Student: The target is a bacterial alpha/beta hydrolase: MKVIFSHGRESGPWGTKIRYLADIAEEMGCQIKSIDYSETLDPERRVEMLLEAMPEDDPEVLLVGSSMGGYVSLVAALQHPVKGVFLLAPAVAMPGYKVQEYPVTCPVTCVHGWQDEIIPAENVLNFAKQLNITLHLIPGDHRLNDSLKAVGVLFRQFLFERLTDHRA

The starting design is an antibody Fv: VH: EVQLVQSGAEVKKPGESLKISCKGSGYTFTDYWIGWVRQMPGKGLEWMGMIDPYTVKGYYSEKFKVQVTISADKSISTAYLQWSSLKASDTAMYYCARALTDESDLPAYWGQGTLVTVSS VL: DIVMTQTPLSLSVTPGQPASISCRSSQSLLFDYGINYLHWYLQKPGQSPQLLIYEASKRFSGVPDRFSGSGSGTDFTLKISRVEAEDVGVYYCMQGYEVSKTFGQGTKVEIK

Predicted structure:
Amino acid sequence: MKVIFSHGRESGPWGTKIRYLADIAEEMGCQIKSIDYSETLDPERRVEMLLEAMPEDDPEVLLVGSSMGGYVSLVAALQHPVKGVFLLAPAVAMPGYKVQEYPVTCPVTCVHGWQDEIIPAENVLNFAKQLNITLHLIPGDHRLNDSLKAVGVLFRQFLFERLTDHRA
Amino acid sequence: EVQLVQSGAEVKKPGESLKISCKGSGYTFTDYWIGWVRQMPGKGLEWMGMIDPYTVKGYYSEKFKVQVTISADKSISTAYLQWSSLKASDTAMYYCARALTDESDLPAYWGQGTLVTVSS
Amino acid sequence: DIVMTQTPLSLSVTPGQPASISCRSSQSLLFDYGINYLHWYLQKPGQSPQLLIYEASKRFSGVPDRFSGSGSGTDFTLKISRVEAEDVGVYYCMQGYEVSKTFGQGTKVEIK
Repeated sequence: MKVIFSHGRESGPWGTKIRYLADIAEEMGCQIKSIDYSETLDPERRVEMLLEAMPEDDPEVLLVGSSMGGYVSLVAALQHPVKGVFLLAPAVAMPGYKVQEYPVTCPVTCVHGWQDEIIPAENVLNFAKQLNITLHLIPGDHRLNDSLKAVGVLFRQFLFERLTDHRA
Repeated sequence: EVQLVQSGAEVKKPGESLKISCKGSGYTFTDYWIGWVRQMPGKGLEWMGMIDPYTVKGYYSEKFKVQVTISADKSISTAYLQWSSLKASDTAMYYCARALTDESDLPAYWGQGTLVTVSS
Repeated sequence: DIVMTQTPLSLSVTPGQPASISCRSSQSLLFDYGINYLHWYLQKPGQSPQLLIYEASKRFSGVPDRFSGSGSGTDFTLKISRVEAEDVGVYYCMQGYEVSKTFGQGTKVEIK
């Protein structure tokens, strides 16, 4: 199973959250990749970069995205088969992003902070309700750094479920 | 307390090489971008570039990408700005700055500056 | 590169009076999520630059309430409601919209 990380707008491919979650994925036997999107701040170009980096004929991929990277992961999952998507404070239903609906059919888990002042909790709630996906609202701001251990527990559970699920 | 301590003033001749340093303390060095800013005598601020000290990958403004090298040694929490061949026009004050957060590239915490003088 | 234009380039202010500095960008700094990637710095005489305002209107830690930022898109304003002697220096706007950042020319604020 390959896990592909997509960072936020101004962060790098190996920020605090991504390093922490990547260590968990490696401990669980996953191959990891974190794409460096730092050359562009355009979310639509970042979707293209993710699609170009994905294995062409291998659906054994999990996507992990934070903020803008959450948007990028969701949109890519509409165009390429993946086994699941794990989202951290995703930029869903925000004004000016080209794609506003995300009818993915793979399992999705989302973690969002109650104190997030960037991405409205209402956007994430509506998104999760429409897709009937797992949403964890936990204490934290947009970065979730103060709740990183809790995020790690949820991510480990997500990975375990994906790694033991052998359905199409 | 976040601190960035830069190397001391330099007096050089044209054609000489130079490497100036910026040592970060009071935080986890590899978690935050470090940017470099030039200020020529009596002039404004110019963003030169930045480095992700975890990957040691530098990003440059077009003006500076062939003129300087930005690097880091994460074992000693130090970022560097380096010239292979100085010109008189490189005479300036050089600042390093750490990003606001681990998810930002915005310069927020500044070093004291390093004055570089290049003259015959 | 995005060009940042400040006006005025020099400002002489009576202590206790307001001051206002304009910054204009050559293209919109509004990312379509409602965030403006425009930041303000102060460089006091003989000192390093210091962050004052980020994302157009957010005060950095320790910045007094007399500093406020406003504007959107291409036009931004820094206001000092009551100028104090310690506010003397050069004010710069900077865009963070692109990977390659650019500063305005600076506005020198003096006490008359």

How does it sit on the target?

Tutor: The structures and binding effects here are all computed, not measured. Numbering runs sequentially along each chain. VH CDR-H3 meets target Glu10, Thr16, Lys17, Arg143 and Asn145, while the other VH loops reach Trp14, Arg19 and Asp36. VL covers target Arg9 and a more hydrophobic area including Leu41, Met68 and Met94.

Student: What does VH Trp33Tyr do in CDR-H1?

Tutor: It ranks worse, so the start remains the working design. Tryptophan hydrogen-bonds to the target Glu10 backbone, whereas tyrosine hardly reaches it. VH Ser104 and Asp105 also lose their bonds to Glu10, suggesting that the larger ring helps seat CDR-H3.

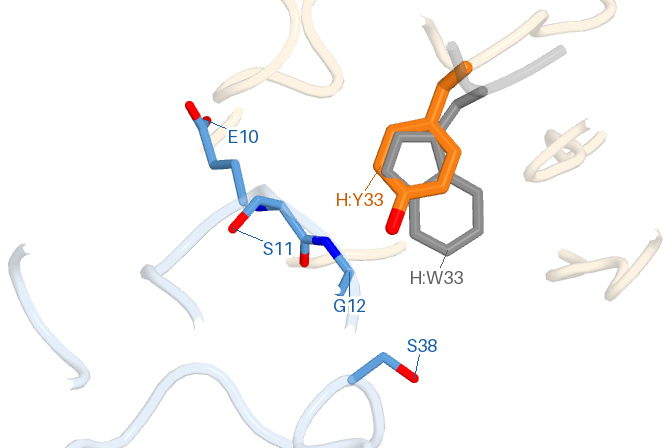
VH Trp33Tyr, old side chain gray and new orange, with target Glu10, Ser11 and Gly12 in blue. Throughout, dashed lines are the polar contacts of just the one model drawn; some don't hold up in repeat predictions, and the text doesn't count them.

Student: And VH Thr101Asn/VL Ser100Asp?

Tutor: This step ranks better and becomes the working design. In CDR-H3, Asn101 rests against target Arg143 as threonine did. VL position 100, in CDR-L3, has no lasting contact either way, and VH Glu103 leaves target Ser11. These contacts don't explain the gain.

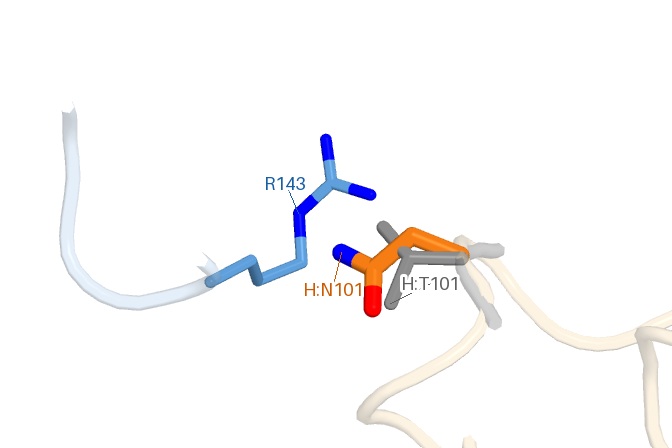
VH Thr101Asn beside target Arg143.

Student: What about VH Ser104Lys/VL Phe31Thr/VL Tyr97Asp?

Tutor: The modelled interface deteriorates, and none is kept. VH Lys104 bonds to the target Glu10 backbone, and VL Asp97 trades a backbone hydrogen bond to target Arg9 for a salt bridge. But VL Thr31, in CDR-L1, touches only Arg9, where phenylalanine covered target Pro43, Met68, Gly96 and Tyr97. VH Trp33 also loses its hydrogen bond. Lost packing may outweigh the new charge pair.

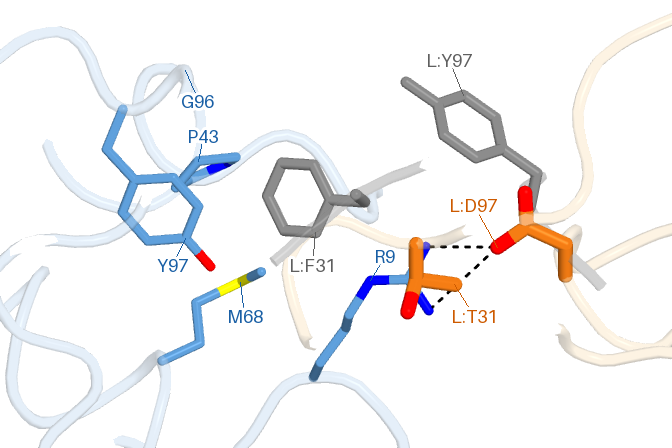
VL Phe31Thr/Tyr97Asp with target Arg9, Pro43, Met68 and Tyr97.

Student: How does VH Asp52Ser/Tyr59Leu fare in CDR-H2?

Tutor: It ranks lower and is dropped. VH Ser52 gives up faint contact with target Gly12 and Pro13. VH Leu59 lies against target Ser38 and Glu39 but cannot supply tyrosine's hydrogen bond to Asp36, a plausible cost.

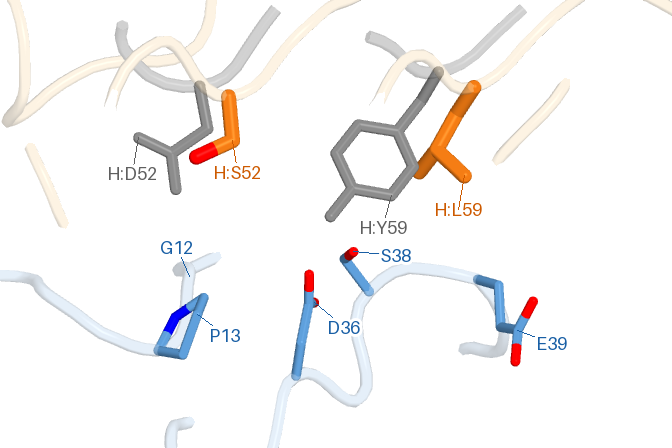
VH Asp52Ser/Tyr59Leu with target Gly12, Pro13, Asp36 and Ser38.

Student: What follows from VH Asp102Pro/VL Gly96Ala?

Tutor: The design is far less likely to bind, by the model, and both edits are discarded. VH Asp102 had hydrogen bonds to target Thr16 and Asn145 and a salt bridge to Arg143, while VL Gly96 only brushed target Arg9, Glu10 and Leu41. No reliable pose emerges, so the cause is uncertain: proline removes the charge and constrains CDR-H3, but alanine could also crowd CDR-L3.

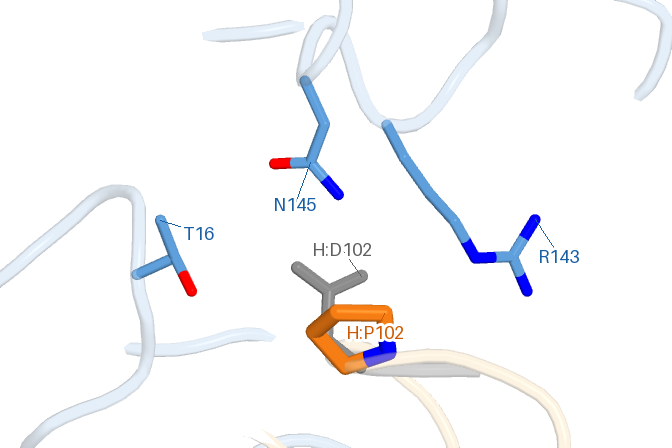
The site of VH Asp102Pro, with target Thr16, Arg143 and Asn145.

Student: And VH Asp105Tyr in CDR-H3?

Tutor: It is predicted to be advantageous and joins the working design. Aspartate placed a negative charge beside target Glu10. Tyrosine keeps the backbone hydrogen bond and packing there, and adds packing and a hydrogen bond at target Ser11. Relief of repulsion probably helps, even though VH Trp33 loses its bond to Glu10.

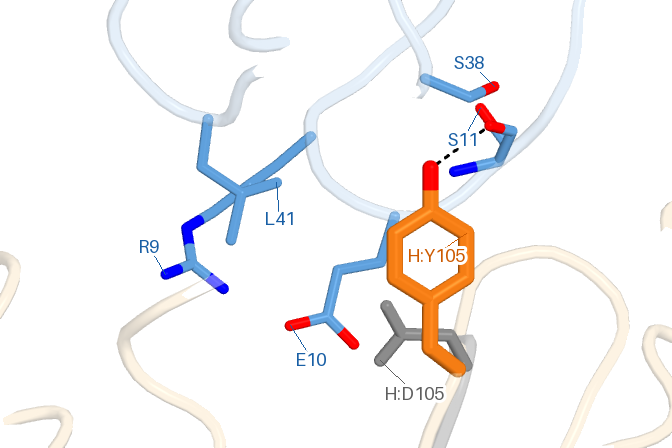
VH Asp105Tyr with target Arg9, Glu10 and Ser11.

Student: What about VH Asp52Asn/Pro53Ala/Tyr105His?

Tutor: The modelled interface improves, and all three carry forward. VH His105 holds target Glu10 but releases Ser11. In CDR-H2, position 52 still only grazes the target and position 53 makes no stable contact. Nearby, VH Trp33 regains its bond, VH Thr55 meets target Pro13, and VH Tyr59 reaches target Glu39. The loops may settle more closely, though no single edit can take the credit.

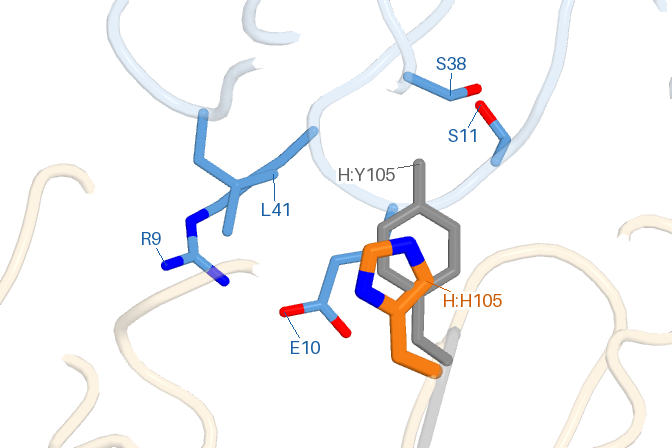
VH Tyr105His with target Arg9, Glu10 and Ser11.

Student: What does VL Ile35His do in CDR-L1?

Tutor: It ranks about the same, so isoleucine stays. Either side chain leans on target Ile118, which suggests this contact doesn't require an aliphatic residue.

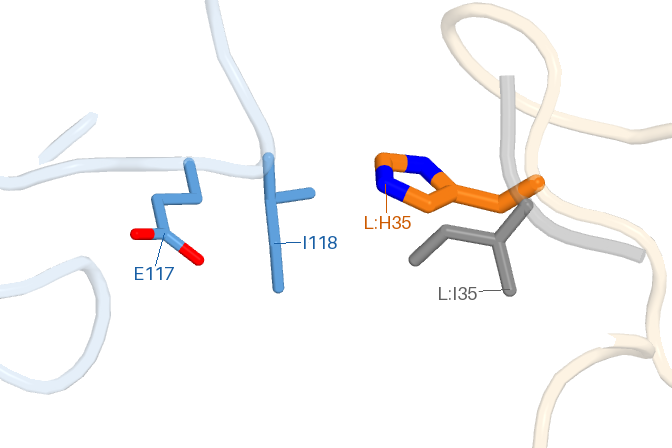
VL Ile35His beside target Glu117 and Ile118.

Student: And VL Asp32Tyr/Tyr97Asn?

Tutor: The pair is predicted to be tolerated, without gain, and isn't adopted. VL position 32 exchanges a hydrogen bond and packing with target Tyr97 for hydrophobic contact with Ala91, Met94, Ile118 and Ile119. VL Asn97 preserves the backbone bond to target Arg9. VL Tyr33 gains target Asn123, while VL Phe31 loses target Pro43, so the changes may cancel.

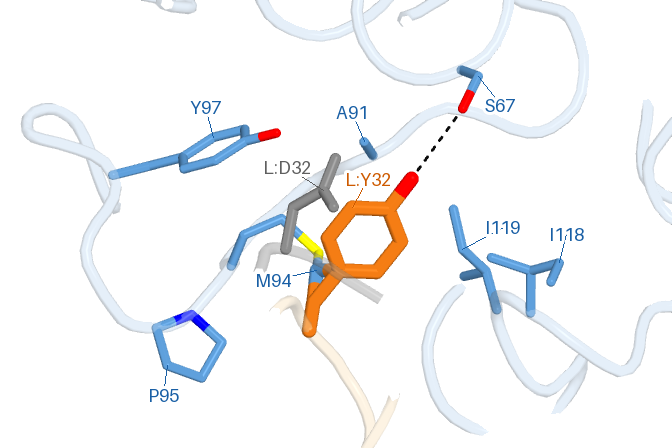
VL Asp32Tyr with target Ala91, Met94, Tyr97, Ile118 and Ile119.

Student: How about VL Tyr33Gln?

Tutor: The ranking is essentially unchanged, and tyrosine remains. Its ring covers that same hydrophobic patch, whereas glutamine lies against target Pro95. VL Asp32 picks up target Met94, perhaps compensating.

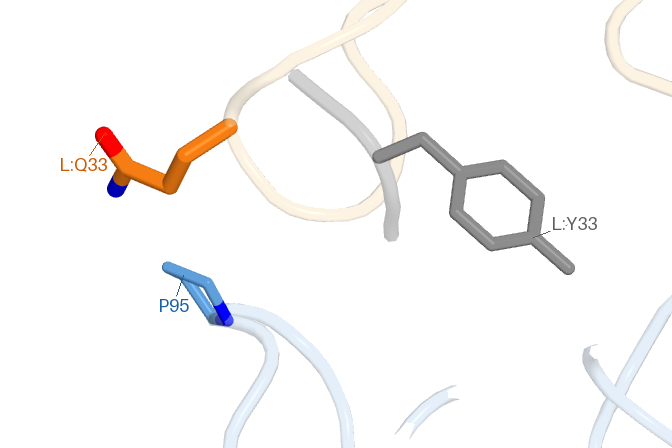
VL Tyr33Gln near target Pro95, with the old binder overlaid on the new pose.

Student: What happens with VH Asp102Glu/Ser104Pro?

Tutor: This step ranks far worse, and neither edit is retained. VH Glu102 still bonds to target Thr16 but loses Asn145 and the Arg143 salt bridge. VH Pro104 presses on target Glu10, which serine only skimmed. VH Glu103 takes over the bridge but also approaches Glu10's like charge, and VH Trp33 loses its bond. A longer acid, a stiffer backbone or both may distort CDR-H3.

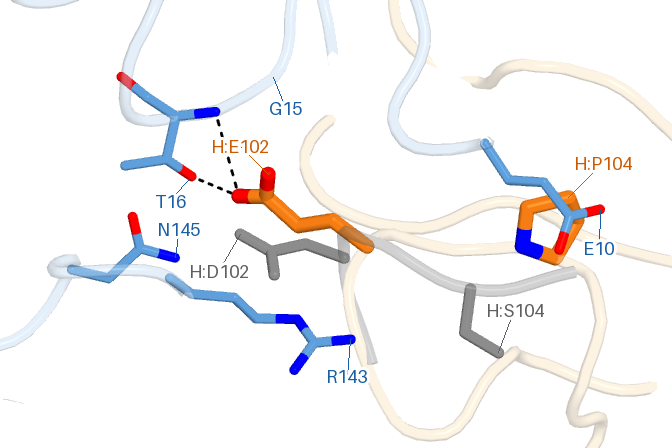
VH Asp102Glu/Ser104Pro with target Glu10, Thr16, Arg143 and Asn145.

Student: And VH Thr55Met/Asp102Tyr?

Tutor: It ranks lower, leaving the working design unchanged. VH Met55 extends the contact at target Pro13 to Trp14 and Asp36. VH Tyr102 lies against target Arg143 and Asn145 without aspartate's hydrogen bonds or salt bridge. The added packing seems not to replace those polar links.

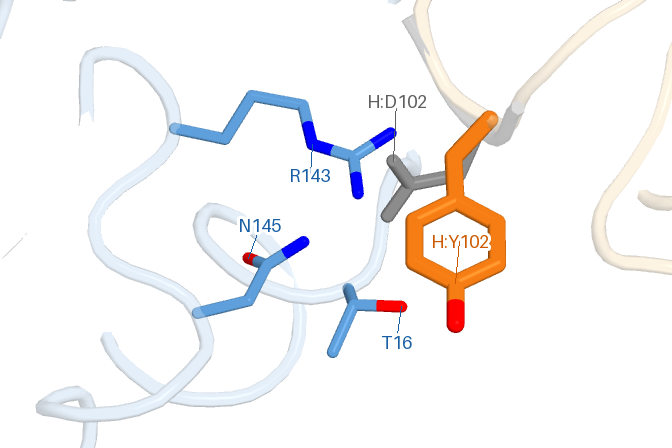
VH Asp102Tyr with target Thr16, Arg143 and Asn145.

Student: What about VH His105Trp/VL Val99Thr?

Tutor: Together they are predicted to be damaging and are set aside. VH Trp105 keeps target Glu10, adds a bond to its backbone and reaches Leu41. In CDR-L3, Thr99 retains target Leu41 but loses valine's contact with Thr40, and VL Phe31 leaves target Pro43. The bulkier ring or the more polar threonine may disturb VL packing.

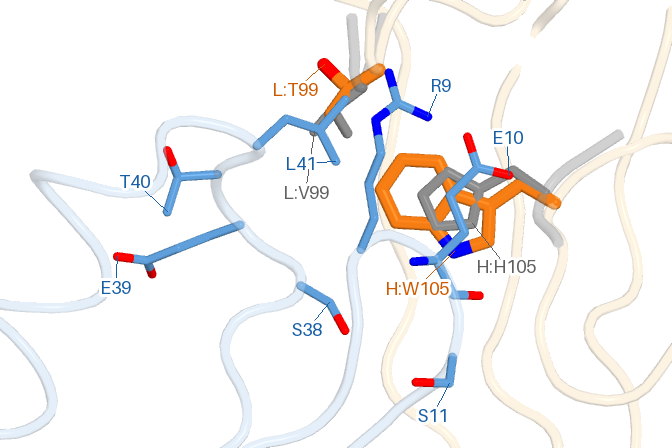
VH His105Trp/VL Val99Thr with target Glu10, Thr40 and Leu41.

Student: And VH Tyr59Asp?

Tutor: By the model, binding becomes less likely, so tyrosine stays. It hydrogen-bonds to target Asp36 and rests on Ser38 and Glu39, while aspartate scarcely reaches Ser38. A short acid appears ill suited to this acidic stretch and, like leucine, lacks the hydroxyl for Asp36.

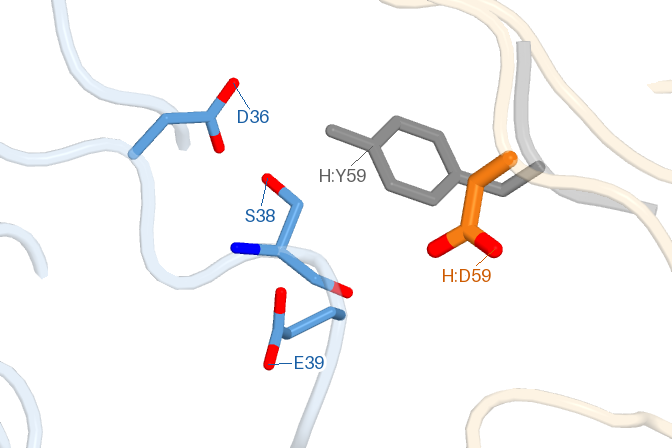
VH Tyr59Asp with target Asp36, Ser38 and Glu39.

Student: Which design is best overall?

Tutor: The one carrying VH Asp52Asn/Pro53Ala/Thr101Asn/Asp105His and VL Ser100Asp. It ranks far better than the start, and its interface is confidently predicted. Its sequence is: VH: EVQLVQSGAEVKKPGESLKISCKGSGYTFTDYWIGWVRQMPGKGLEWMGMINAYTVKGYYSEKFKVQVTISADKSISTAYLQWSSLKASDTAMYYCARALNDESHLPAYWGQGTLVTVSS VL: DIVMTQTPLSLSVTPGQPASISCRSSQSLLFDYGINYLHWYLQKPGQSPQLLIYEASKRFSGVPDRFSGSGSGTDFTLKISRVEAEDVGVYYCMQGYEVDKTFGQGTKVEIK

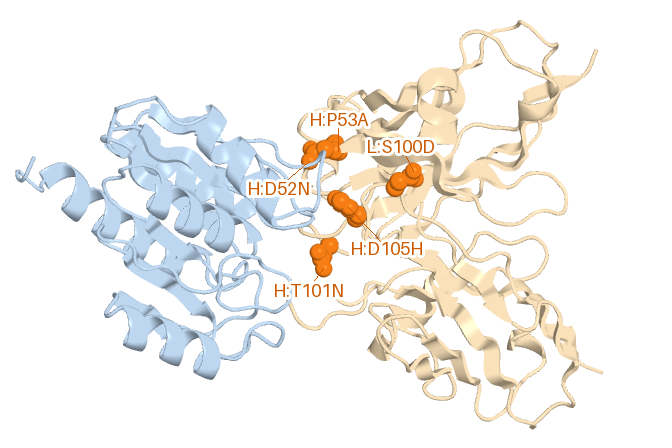
The final complex, target pale blue and binder pale orange, with side chains that differ from the start as orange spheres.

Student: So what does this target want from a binder?

Tutor: The predictions favor acids in CDR-H3 where they meet positive charge: VH Asp102 at target Arg143, also bonding Thr16 and Asn145, and VH Glu103 at target Lys17. Beside target Glu10, they prefer an uncharged ring at VH 105, such as histidine or tyrosine. They also favor VH Trp33 and Tyr59, aromatic hydrogen-bond donors reaching target Glu10 and Asp36. Salt bridges from VH Asp31 and Lys57 to target Arg19 and Asp36 persist, though no step tests them.

In VL, hydrophobic Phe31 and Val99 cover target Pro43, Met68 and Leu41, while VL positions 32, 33 and 35 look more forgiving.

The predictions argue against an acid at VH 59 or 105 and against tyrosine at VH 33. They also discourage replacing VH Asp102, putting tryptophan at VH 105, or making VL 31 or 99 polar, although that evidence comes only from combined edits.